# A nanobody against the biotin carboxyl carrier protein

The target was the biotin carboxyl carrier protein subunit of a bacterial acetyl-CoA carboxylase.

Target sequence: MGNLVSPLAGNVWKINVSVGDVVEMDDEVIILEALKMETPIYASDAGTVVKIAVKEGESVSEDQVLVVIE

Starting nanobody, numbered sequentially along its chain: QVQLQESGGGLVQPGGSLRLSCAASGLTSHIRLAGWFRQAPGKEREFVAMIKWPTGITDYADSVKGRFTISRDNGKNTVYLQMDSLKPEDTAVYYCAAHRRVSRRYRDPDRYGSWGQGTQVTVSS

Predicted structure:
């Protein structure tokens, strides 16, 4: 089980996955916006998305869980 | 499934221009990454350019940067490669590729799930 967490405070701009999607390492999972800059969040390992813990438009904090990948 | 069909290849003199098109059909709303690759005789398929959704961010191989431009028309499900200032070393079969997910390894042809048949570009006097 792996939690994909936010590395910084920001706003969820795009969620590129759905529950049930199979991802590979280095796949772009979520794009955050911080300080007017796009910050892609990549999968660290292969797995299946089992939960998306955030919504597009939501503000997130550093270390907040974004997506659960098993 | 996504089907891809390239067009626009041909014979052109050095310094000339060509515009390649890649028409997509099928599950086109799922495309998040598109790219162009090329393969010259006796060489491996090499990265040329990519474009991603939704941001439209692009990247290019150093050998074509400043001369080639990738673009897209979402209304027509088409990706383009404008090739200017063509050189003999640009001679190759050009392939369009697409995938349902962006990867930071987008220069690796193995990251793409769908491919066109290829179109020949020949740059010769």
């Amino acid at each position: 089980m792996g939690n994909l967490v936010s590395p910084l405070a920001g706003n969820v701009w795009k969620i590129n996955v759905s529950v049930g999607d199979v991802v590979e390492m280095d796949d772009e999972v979520i794009i955050l916006e911080a300080l007017k800059m796009e910050t892609p969040i990549y999968a660290s390992d292969a797995g299946t998305v089992v939960k998306i813990a955030v919504k597009e438009g939501e503000s997130v904090s550093e270390d907040q869980v974004l997506v659960v990948i098993e | 499934q996504v089907q891809l069909q390239e067009s626009g290849g041909g014979l052109v003199q050095p310094g000339g221009s060509l515009r390649l098109s890649c028409a997509a059909s099928g599950l086109t709303s799922h495309i998040r990454l598109a790219g162009w690759f090329r393969q010259a005789p006796g060489k491996e398929r090499e990265f040329v350019a990519m474009i991603k959704w939704p941001t439209g961010i692009t990247d290019y191989a150093d050998s074509v940067k400043g001369r080639f431009t990738i673009s897209r028309d979402n209304g027509k499900n088409t990706v383009y490669l404008q090739m200017d200032s063509l050189k003999p070393e640009d001679t190759a079969v050009y392939y369009c590729a697409a995938h349902r997910r962006v990867s930071r390894r987008y220069r690796d042809p193995d990251r793409y799930g769908s491919w066109g048949q290829g179109t020949q570009v020949t740059v010769s006097s």

All structures and outcomes described here were computed rather than measured, and real binding may differ.

## CDR3 and CDR2 at the target surface

The Ser103His variant, in CDR3, was predicted to leave the nanobody better able to bind. The starting design could not be placed reliably on the target, so the serine's contacts were unknown. His103 hydrogen-bonded to the backbone of target Met25 and rested against Asp26, suggesting that a polar ring with more reach than serine suited this loop. The variant became the baseline, the design against which the next was judged.

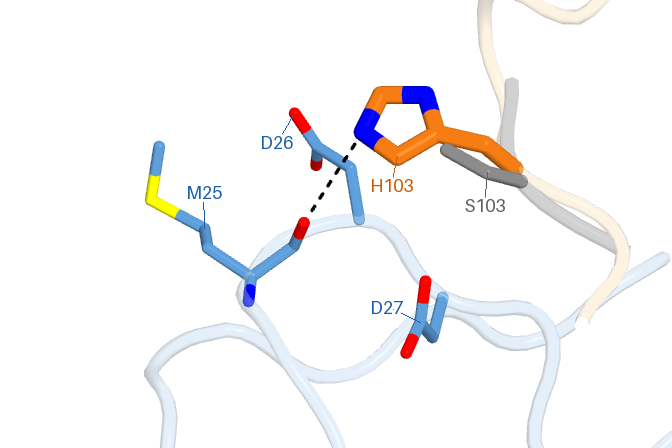
Ser103His beside target Met25, Asp26 and Asp27, with the old side chain in gray, the new one in orange and target residues in blue. In every panel, a dashed line is a polar contact in that particular model; a bond that most other predictions lack is treated as absent in the text.

Grafting Pro54Asn and Thr55Ile onto the baseline improved its modelled grip. In CDR2, Pro54 had grazed target Lys14 and Asn16, whereas Asn54 found no lasting partner. Thr55 had lain against target Lys14, and the more hydrophobic Ile55 reached Trp13 as well. Binder Arg111 also gained a salt bridge to target Glu24. Wider nonpolar contact was a plausible cause, but the substitutions were tested together, and both were kept.

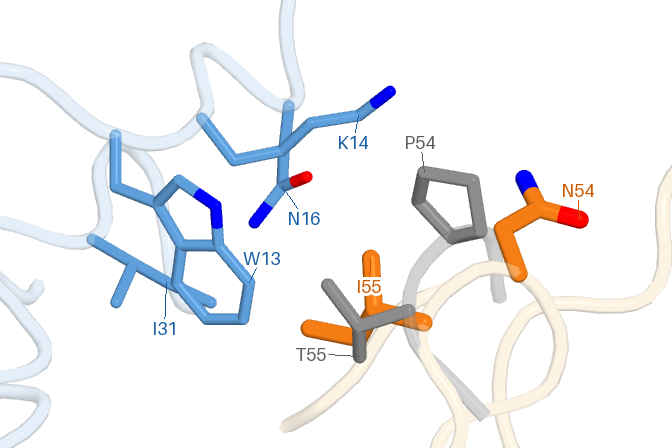
Thr55Ile and Pro54Asn near target Trp13, Lys14, Asn16 and Ile31.

The binder bearing Ile55Met and Arg101Val fell far below the baseline in the predictions. Ile55 had covered target Trp13 and Lys14, while Arg101 had formed salt bridges with target Asp21 and Asp27, touched Val23 and hydrogen-bonded to the Asn16 backbone. The variant had no dependable placement, and neither substitution could be singled out. Both were discarded.

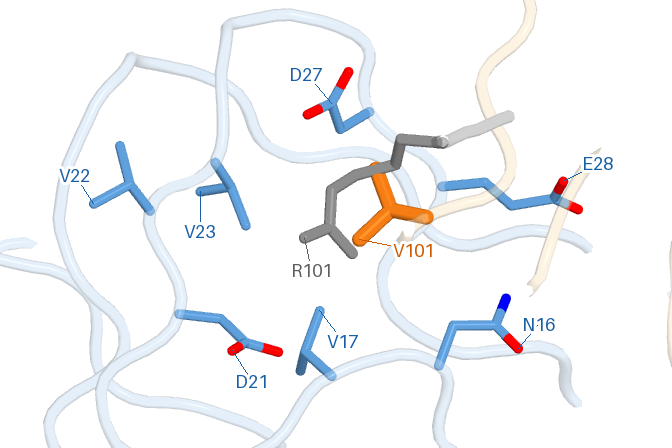
Arg101Val among target Asn16, Asp21, Val23 and Asp27.

For Arg111Lys, the computed verdict was probably no real difference in affinity. The shorter lysine gave up the salt bridge to target Glu24, and binder Arg101 lost its hydrogen bond to the backbone of target Asn16. These contacts therefore seemed dispensable in this setting. The baseline kept its arginine.

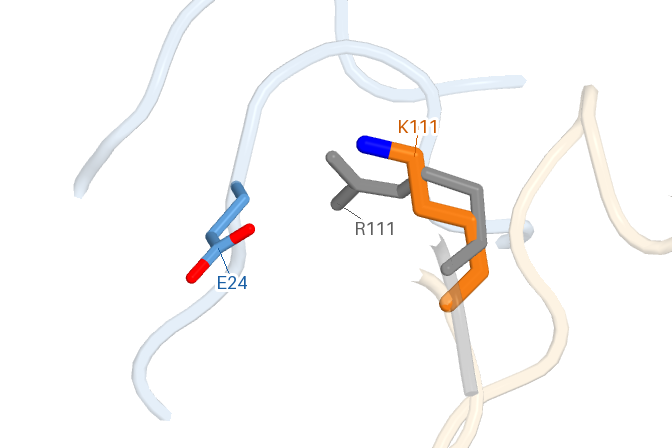
Arg111Lys opposite target Glu24.

## Around target Asn16 and Glu28

The Arg32Leu variant, in CDR1, was expected to bind the target better. Arg32 had made no persistent contact, whereas leucine settled against target Asn16. In CDR2, Lys52 gained a salt bridge to target Glu38 and Ile55 reached target Ile31, although binder Arg101 lost its bond to the Asn16 backbone. A compact, uncharged side chain may have let the neighbouring loop seat more closely. Leu32 was carried forward.

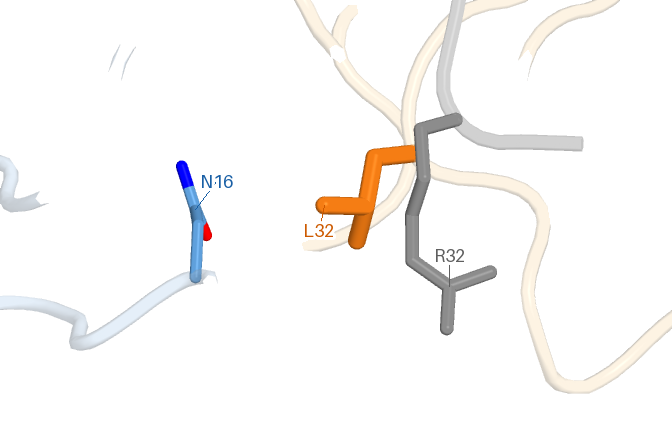
Arg32Leu beside target Asn16.

Introducing Val102Arg greatly loosened the predicted grip. Like valine, arginine lay against target Glu28 and shared a backbone hydrogen bond with it, and it added a salt bridge to the same residue. However, the nanobody shifted. Its Arg101 gained bonds to target Asn16 and Asp27, and its Arg105 met Asp26, but Leu32 left target Asn16 and Lys52 lost its salt bridges to target Glu28 and Glu38. The new arginine may have competed with Lys52 for Glu28, gaining a local ion pair at the expense of the wider fit. Val102 stayed.

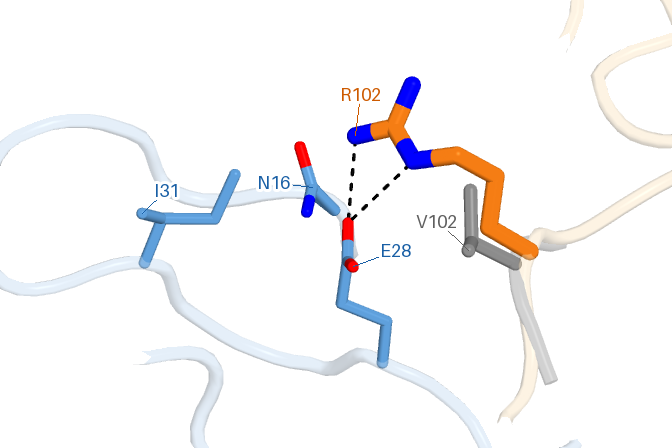
Val102Arg with target Asn16, Glu28 and Ile31.

## The Trp13 patch and the surface around Asp27

The binder bearing Ile55Val and Arg101Gly was predicted to underperform the baseline. Valine still touched target Trp13, Lys14 and Ile31, but glycine gave up the arginine's packing against target Asp21 and Asp27 and its salt bridge to Asp21. Lost contact, a more flexible CDR3 or the smaller side chain at position 55 could each have contributed. Neither substitution was kept.

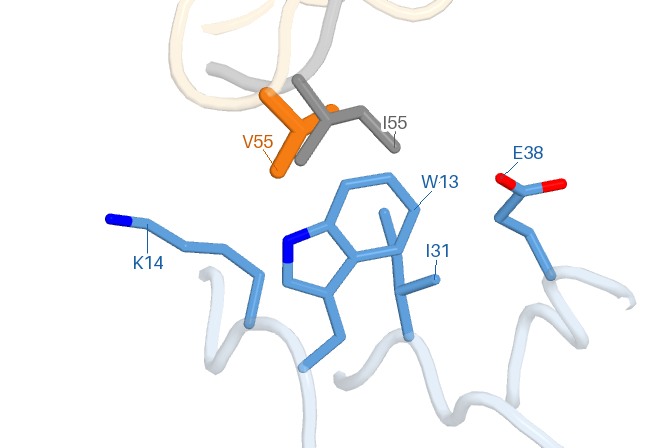
Ile55Val against target Trp13, Lys14, Ile31 and Glu38.

Arg101Ile read as a probable gain in computed affinity. Isoleucine surrendered the salt bridge to target Asp21 and lay against Asp27 and Glu28 instead of Asp21 and Asp27. Binder Arg100 gained a hydrogen bond to the backbone of target Val22. Even among acidic residues, fit apparently mattered more here than charge, perhaps because their carbon atoms also offered a packing surface. Ile101 joined the baseline.

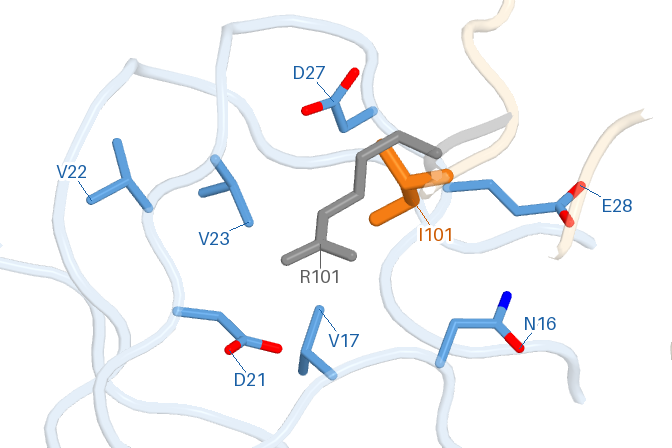
Arg101Ile among target Asp21, Val22, Asp27 and Glu28.

The Ile55Leu variant was predicted to leave the nanobody less able to bind. Leucine met target Trp13, Lys14 and Ile31 just as isoleucine had, so the contacts did not explain the loss. The position of the side chain's branch may have affected how snugly it fitted. Ile55 was retained.

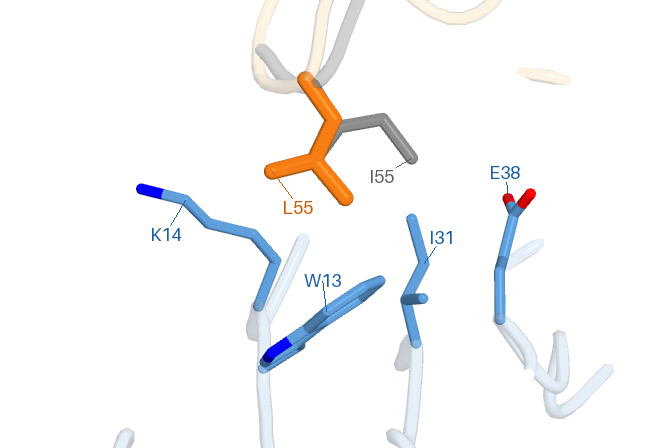
Ile55Leu against target Trp13, Lys14, Ile31 and Glu38.

## The target's acidic side chains

Placing Lys52Arg on the baseline sharply weakened its modelled grip. Lysine had rested on target Glu28 and formed salt bridges with both Glu28 and Glu38, whereas arginine kept only the bridge to Glu28. The charge was unchanged, which suggested that lysine's small ammonium group fitted between the carboxylates better than a broad guanidinium group. Lys52 remained.

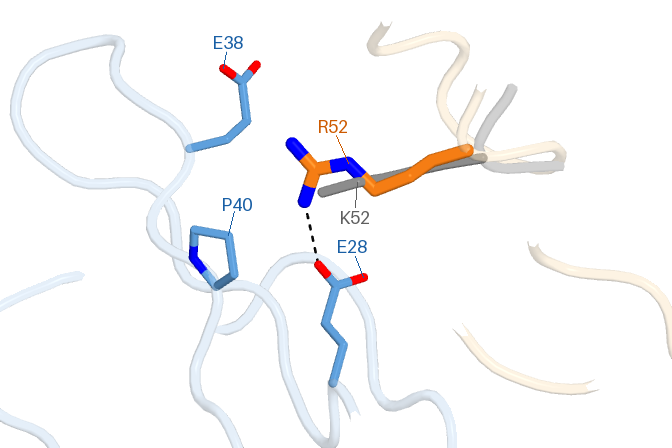
Lys52Arg near target Glu28, Glu38 and Pro40.

The binder bearing His103Lys performed much like the baseline in the predictions. Lysine preserved the hydrogen bond to the backbone of target Met25 and traded packing against Asp26 for salt bridges to Glu24 and Asp27. Binder Arg100 also paired with those acids while releasing target Val22, and binder Arg111 switched from target Glu24 to Asp26. The added ion pairs brought no net benefit, possibly because exposed charges were already well served by water. His103 stayed.

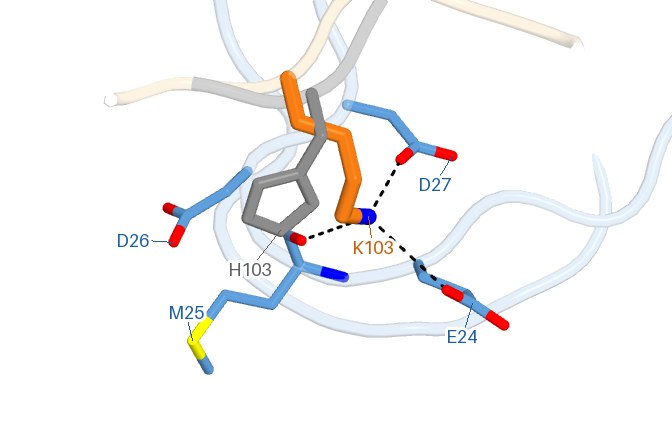
His103Lys alongside target Glu24, Met25, Asp26 and Asp27.

For Arg111Ile, the prediction was a large loss of affinity. The salt bridge to target Glu24 disappeared, and isoleucine found no stable contact. Binder Arg100 exchanged its hydrogen bond to target Val22 for a salt bridge to Asp27, and binder Ile101 left target Glu28. Lysine had lost the Glu24 bridge without penalty, so the likelier cause was removal of positive charge near an acidic surface, or a disturbed CDR3 shape. The substitution was dropped.

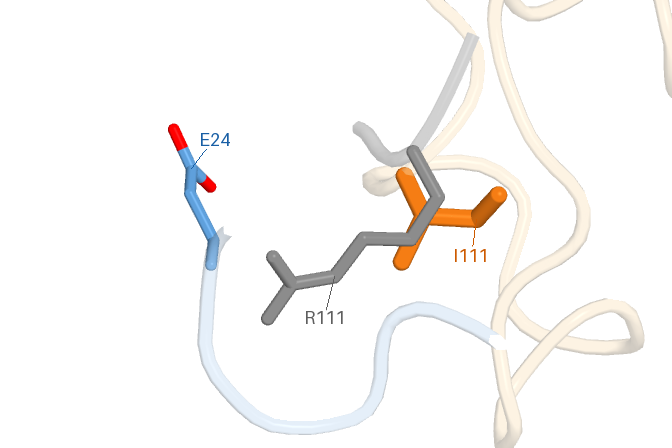
Arg111Ile opposite target Glu24.

## Around target Lys14 and Asp26

The variant combining Ile55Thr and His103Ser was expected to be far less able to bind. It restored the starting residues where Ile55 had covered target Trp13, Lys14 and Ile31 and His103 had held target Met25 and Asp26. Like the starting design, it could not be positioned with confidence. At least one of these side chains appeared important, though their shares could not be separated. The baseline was unchanged.

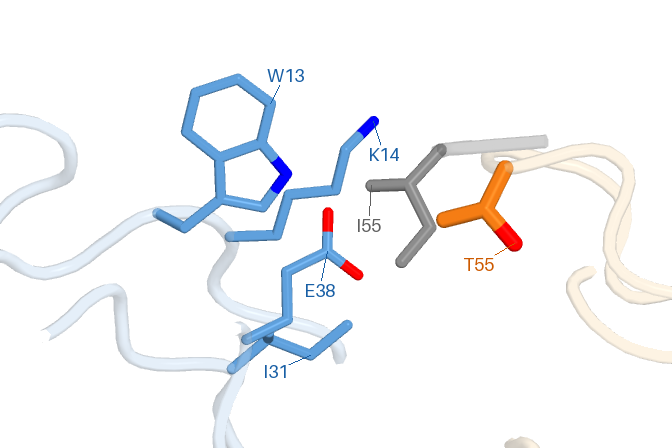
Ile55Thr with target Trp13, Lys14, Ile31 and Glu38.

Grafting Arg104Ala onto the baseline greatly loosened its predicted grip. Alanine kept the backbone hydrogen bond with target Asp26 and the contact with Tyr42, but lost the arginine's packing and salt bridge with Asp26. Backbone pairing seemed insufficient here without a long, charged side chain to reinforce it. Arg104 was kept.

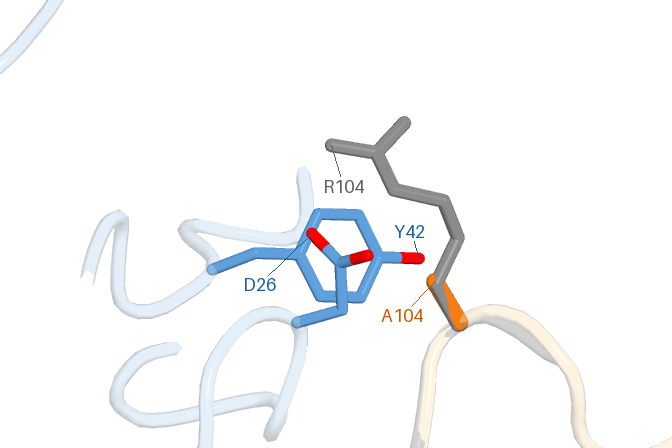
Arg104Ala beside target Asp26 and Tyr42.

The binder bearing Asn54Glu was computed to perform about as well as the baseline. By this stage Asn54 rested against target Lys14, and glutamate preserved that contact while adding a salt bridge. The attraction may have been offset by the cost of desolvation, or of bringing negative charge toward a largely acidic site. Asn54 remained.

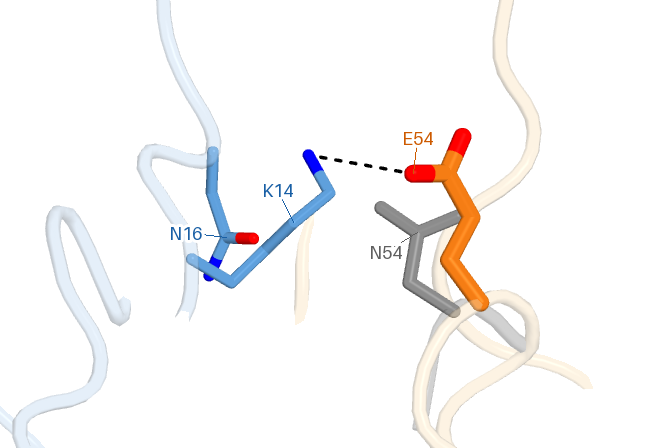
Asn54Glu near target Lys14 and Asn16.

## The Glu24–Asp26 loop and the Glu38 strand

His30Asn together with Arg111Lys read as a probable gain in predicted affinity. Neither histidine nor asparagine at position 30 steadily touched the target, and Lys111 again gave up the salt bridge to target Glu24, so the contacts offered no explanation. Arg111Lys alone had been neutral, which hinted at a role for Asn30, but that comparison involved an earlier baseline. Both substitutions were carried forward.

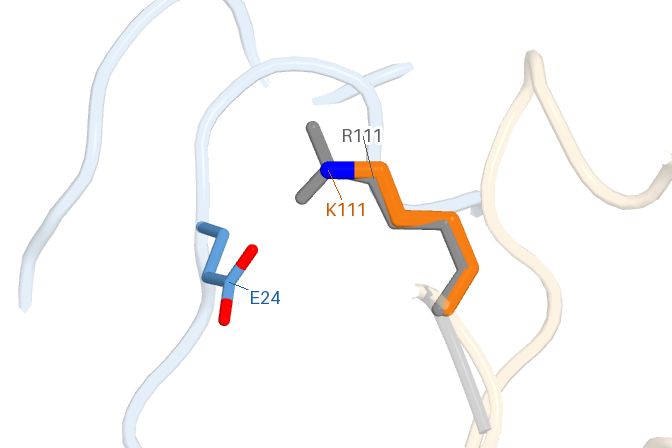
Arg111Lys with target Glu24.

The Arg104Ile variant was predicted to leave the nanobody much less able to bind. Arginine had engaged target Asp26 through backbone, packing and charge while touching Tyr42, but with isoleucine no reliable binding arrangement emerged. Together with the alanine result, this suggested that nonpolar bulk could not replace the arginine's reach and charge. Arg104 stayed.

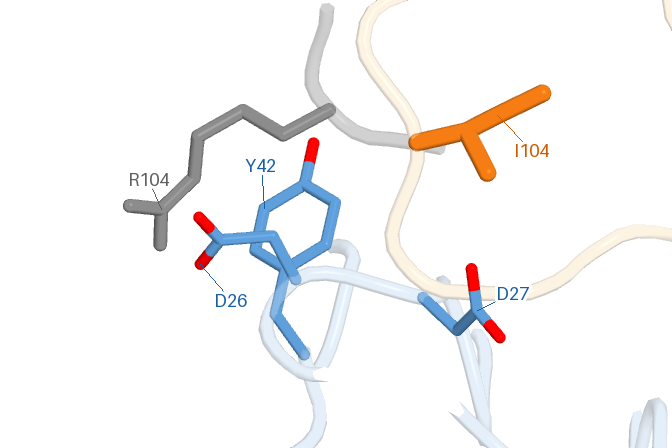
Arg104Ile, laid onto the earlier design's pose, near target Asp26, Asp27 and Tyr42.

Adding Ile57Thr to the baseline improved its modelled grip. This CDR2 isoleucine had only brushed target Glu38, whereas threonine sat against it and formed a hydrogen bond. A hydroxyl group presumably suited the carboxylate better than a hydrocarbon did. Thr57 was adopted.

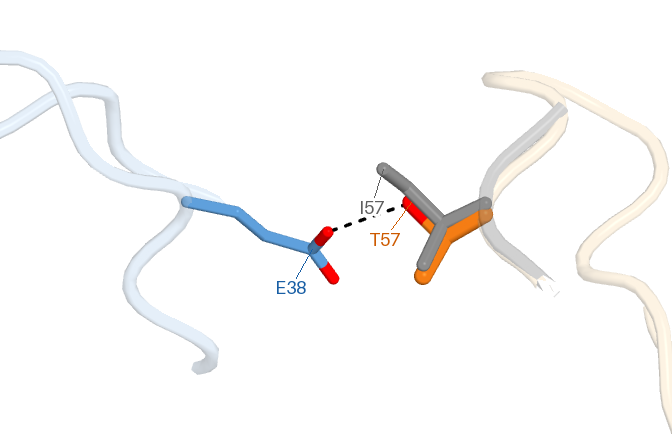
Ile57Thr beside target Glu38.

## The interface as a whole

The best design carried His30Asn, Arg32Leu, Pro54Asn, Thr55Ile, Ile57Thr, Arg101Ile, Ser103His and Arg111Lys. It was predicted to bind far better than the starting nanobody, with a confidently modelled interface.

Final sequence: QVQLQESGGGLVQPGGSLRLSCAASGLTSNILLAGWFRQAPGKEREFVAMIKWNIGTTDYADSVKGRFTISRDNGKNTVYLQMDSLKPEDTAVYYCAAHRIVHRRYRDPDKYGSWGQGTQVTVSS

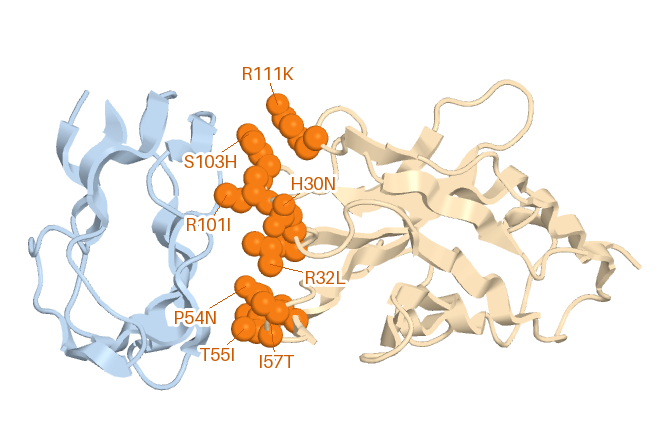
The whole final complex, with the target in pale blue, the binder in pale orange and side chains that differ from the start as orange spheres.

The predictions favored a CDR3 that followed the backbone of the target's acidic loop. Binder Val102 and Arg104 paired backbone to backbone with target Glu28 and Asp26, while binder Arg100 and His103 hydrogen-bonded to the backbones of target Val22 and Met25. The preferred side chains were isoleucine at 101, valine at 102, histidine or lysine at 103, and arginine at 104, where it could pair with target Asp26. Position 111 accepted either arginine or lysine.

In CDR2, the predictions favored lysine at 52 to span target Glu28 and Glu38, isoleucine at 55 over target Trp13, Lys14 and Ile31, and threonine at 57 to hydrogen-bond with Glu38. Binder Asn54, hydrogen-bonded to target Asn16 in the final complex, seemed more replaceable. Leucine at 32 added CDR1 packing against that same target residue.

The models argued against arginine at 52 or 102, leucine at 55, alanine or isoleucine at 104, and isoleucine at 111. Although the site was acidic, simply adding salt bridges did not improve predicted binding. The favored binder combined a few precisely placed positive charges with backbone hydrogen bonds and closely fitting nonpolar side chains.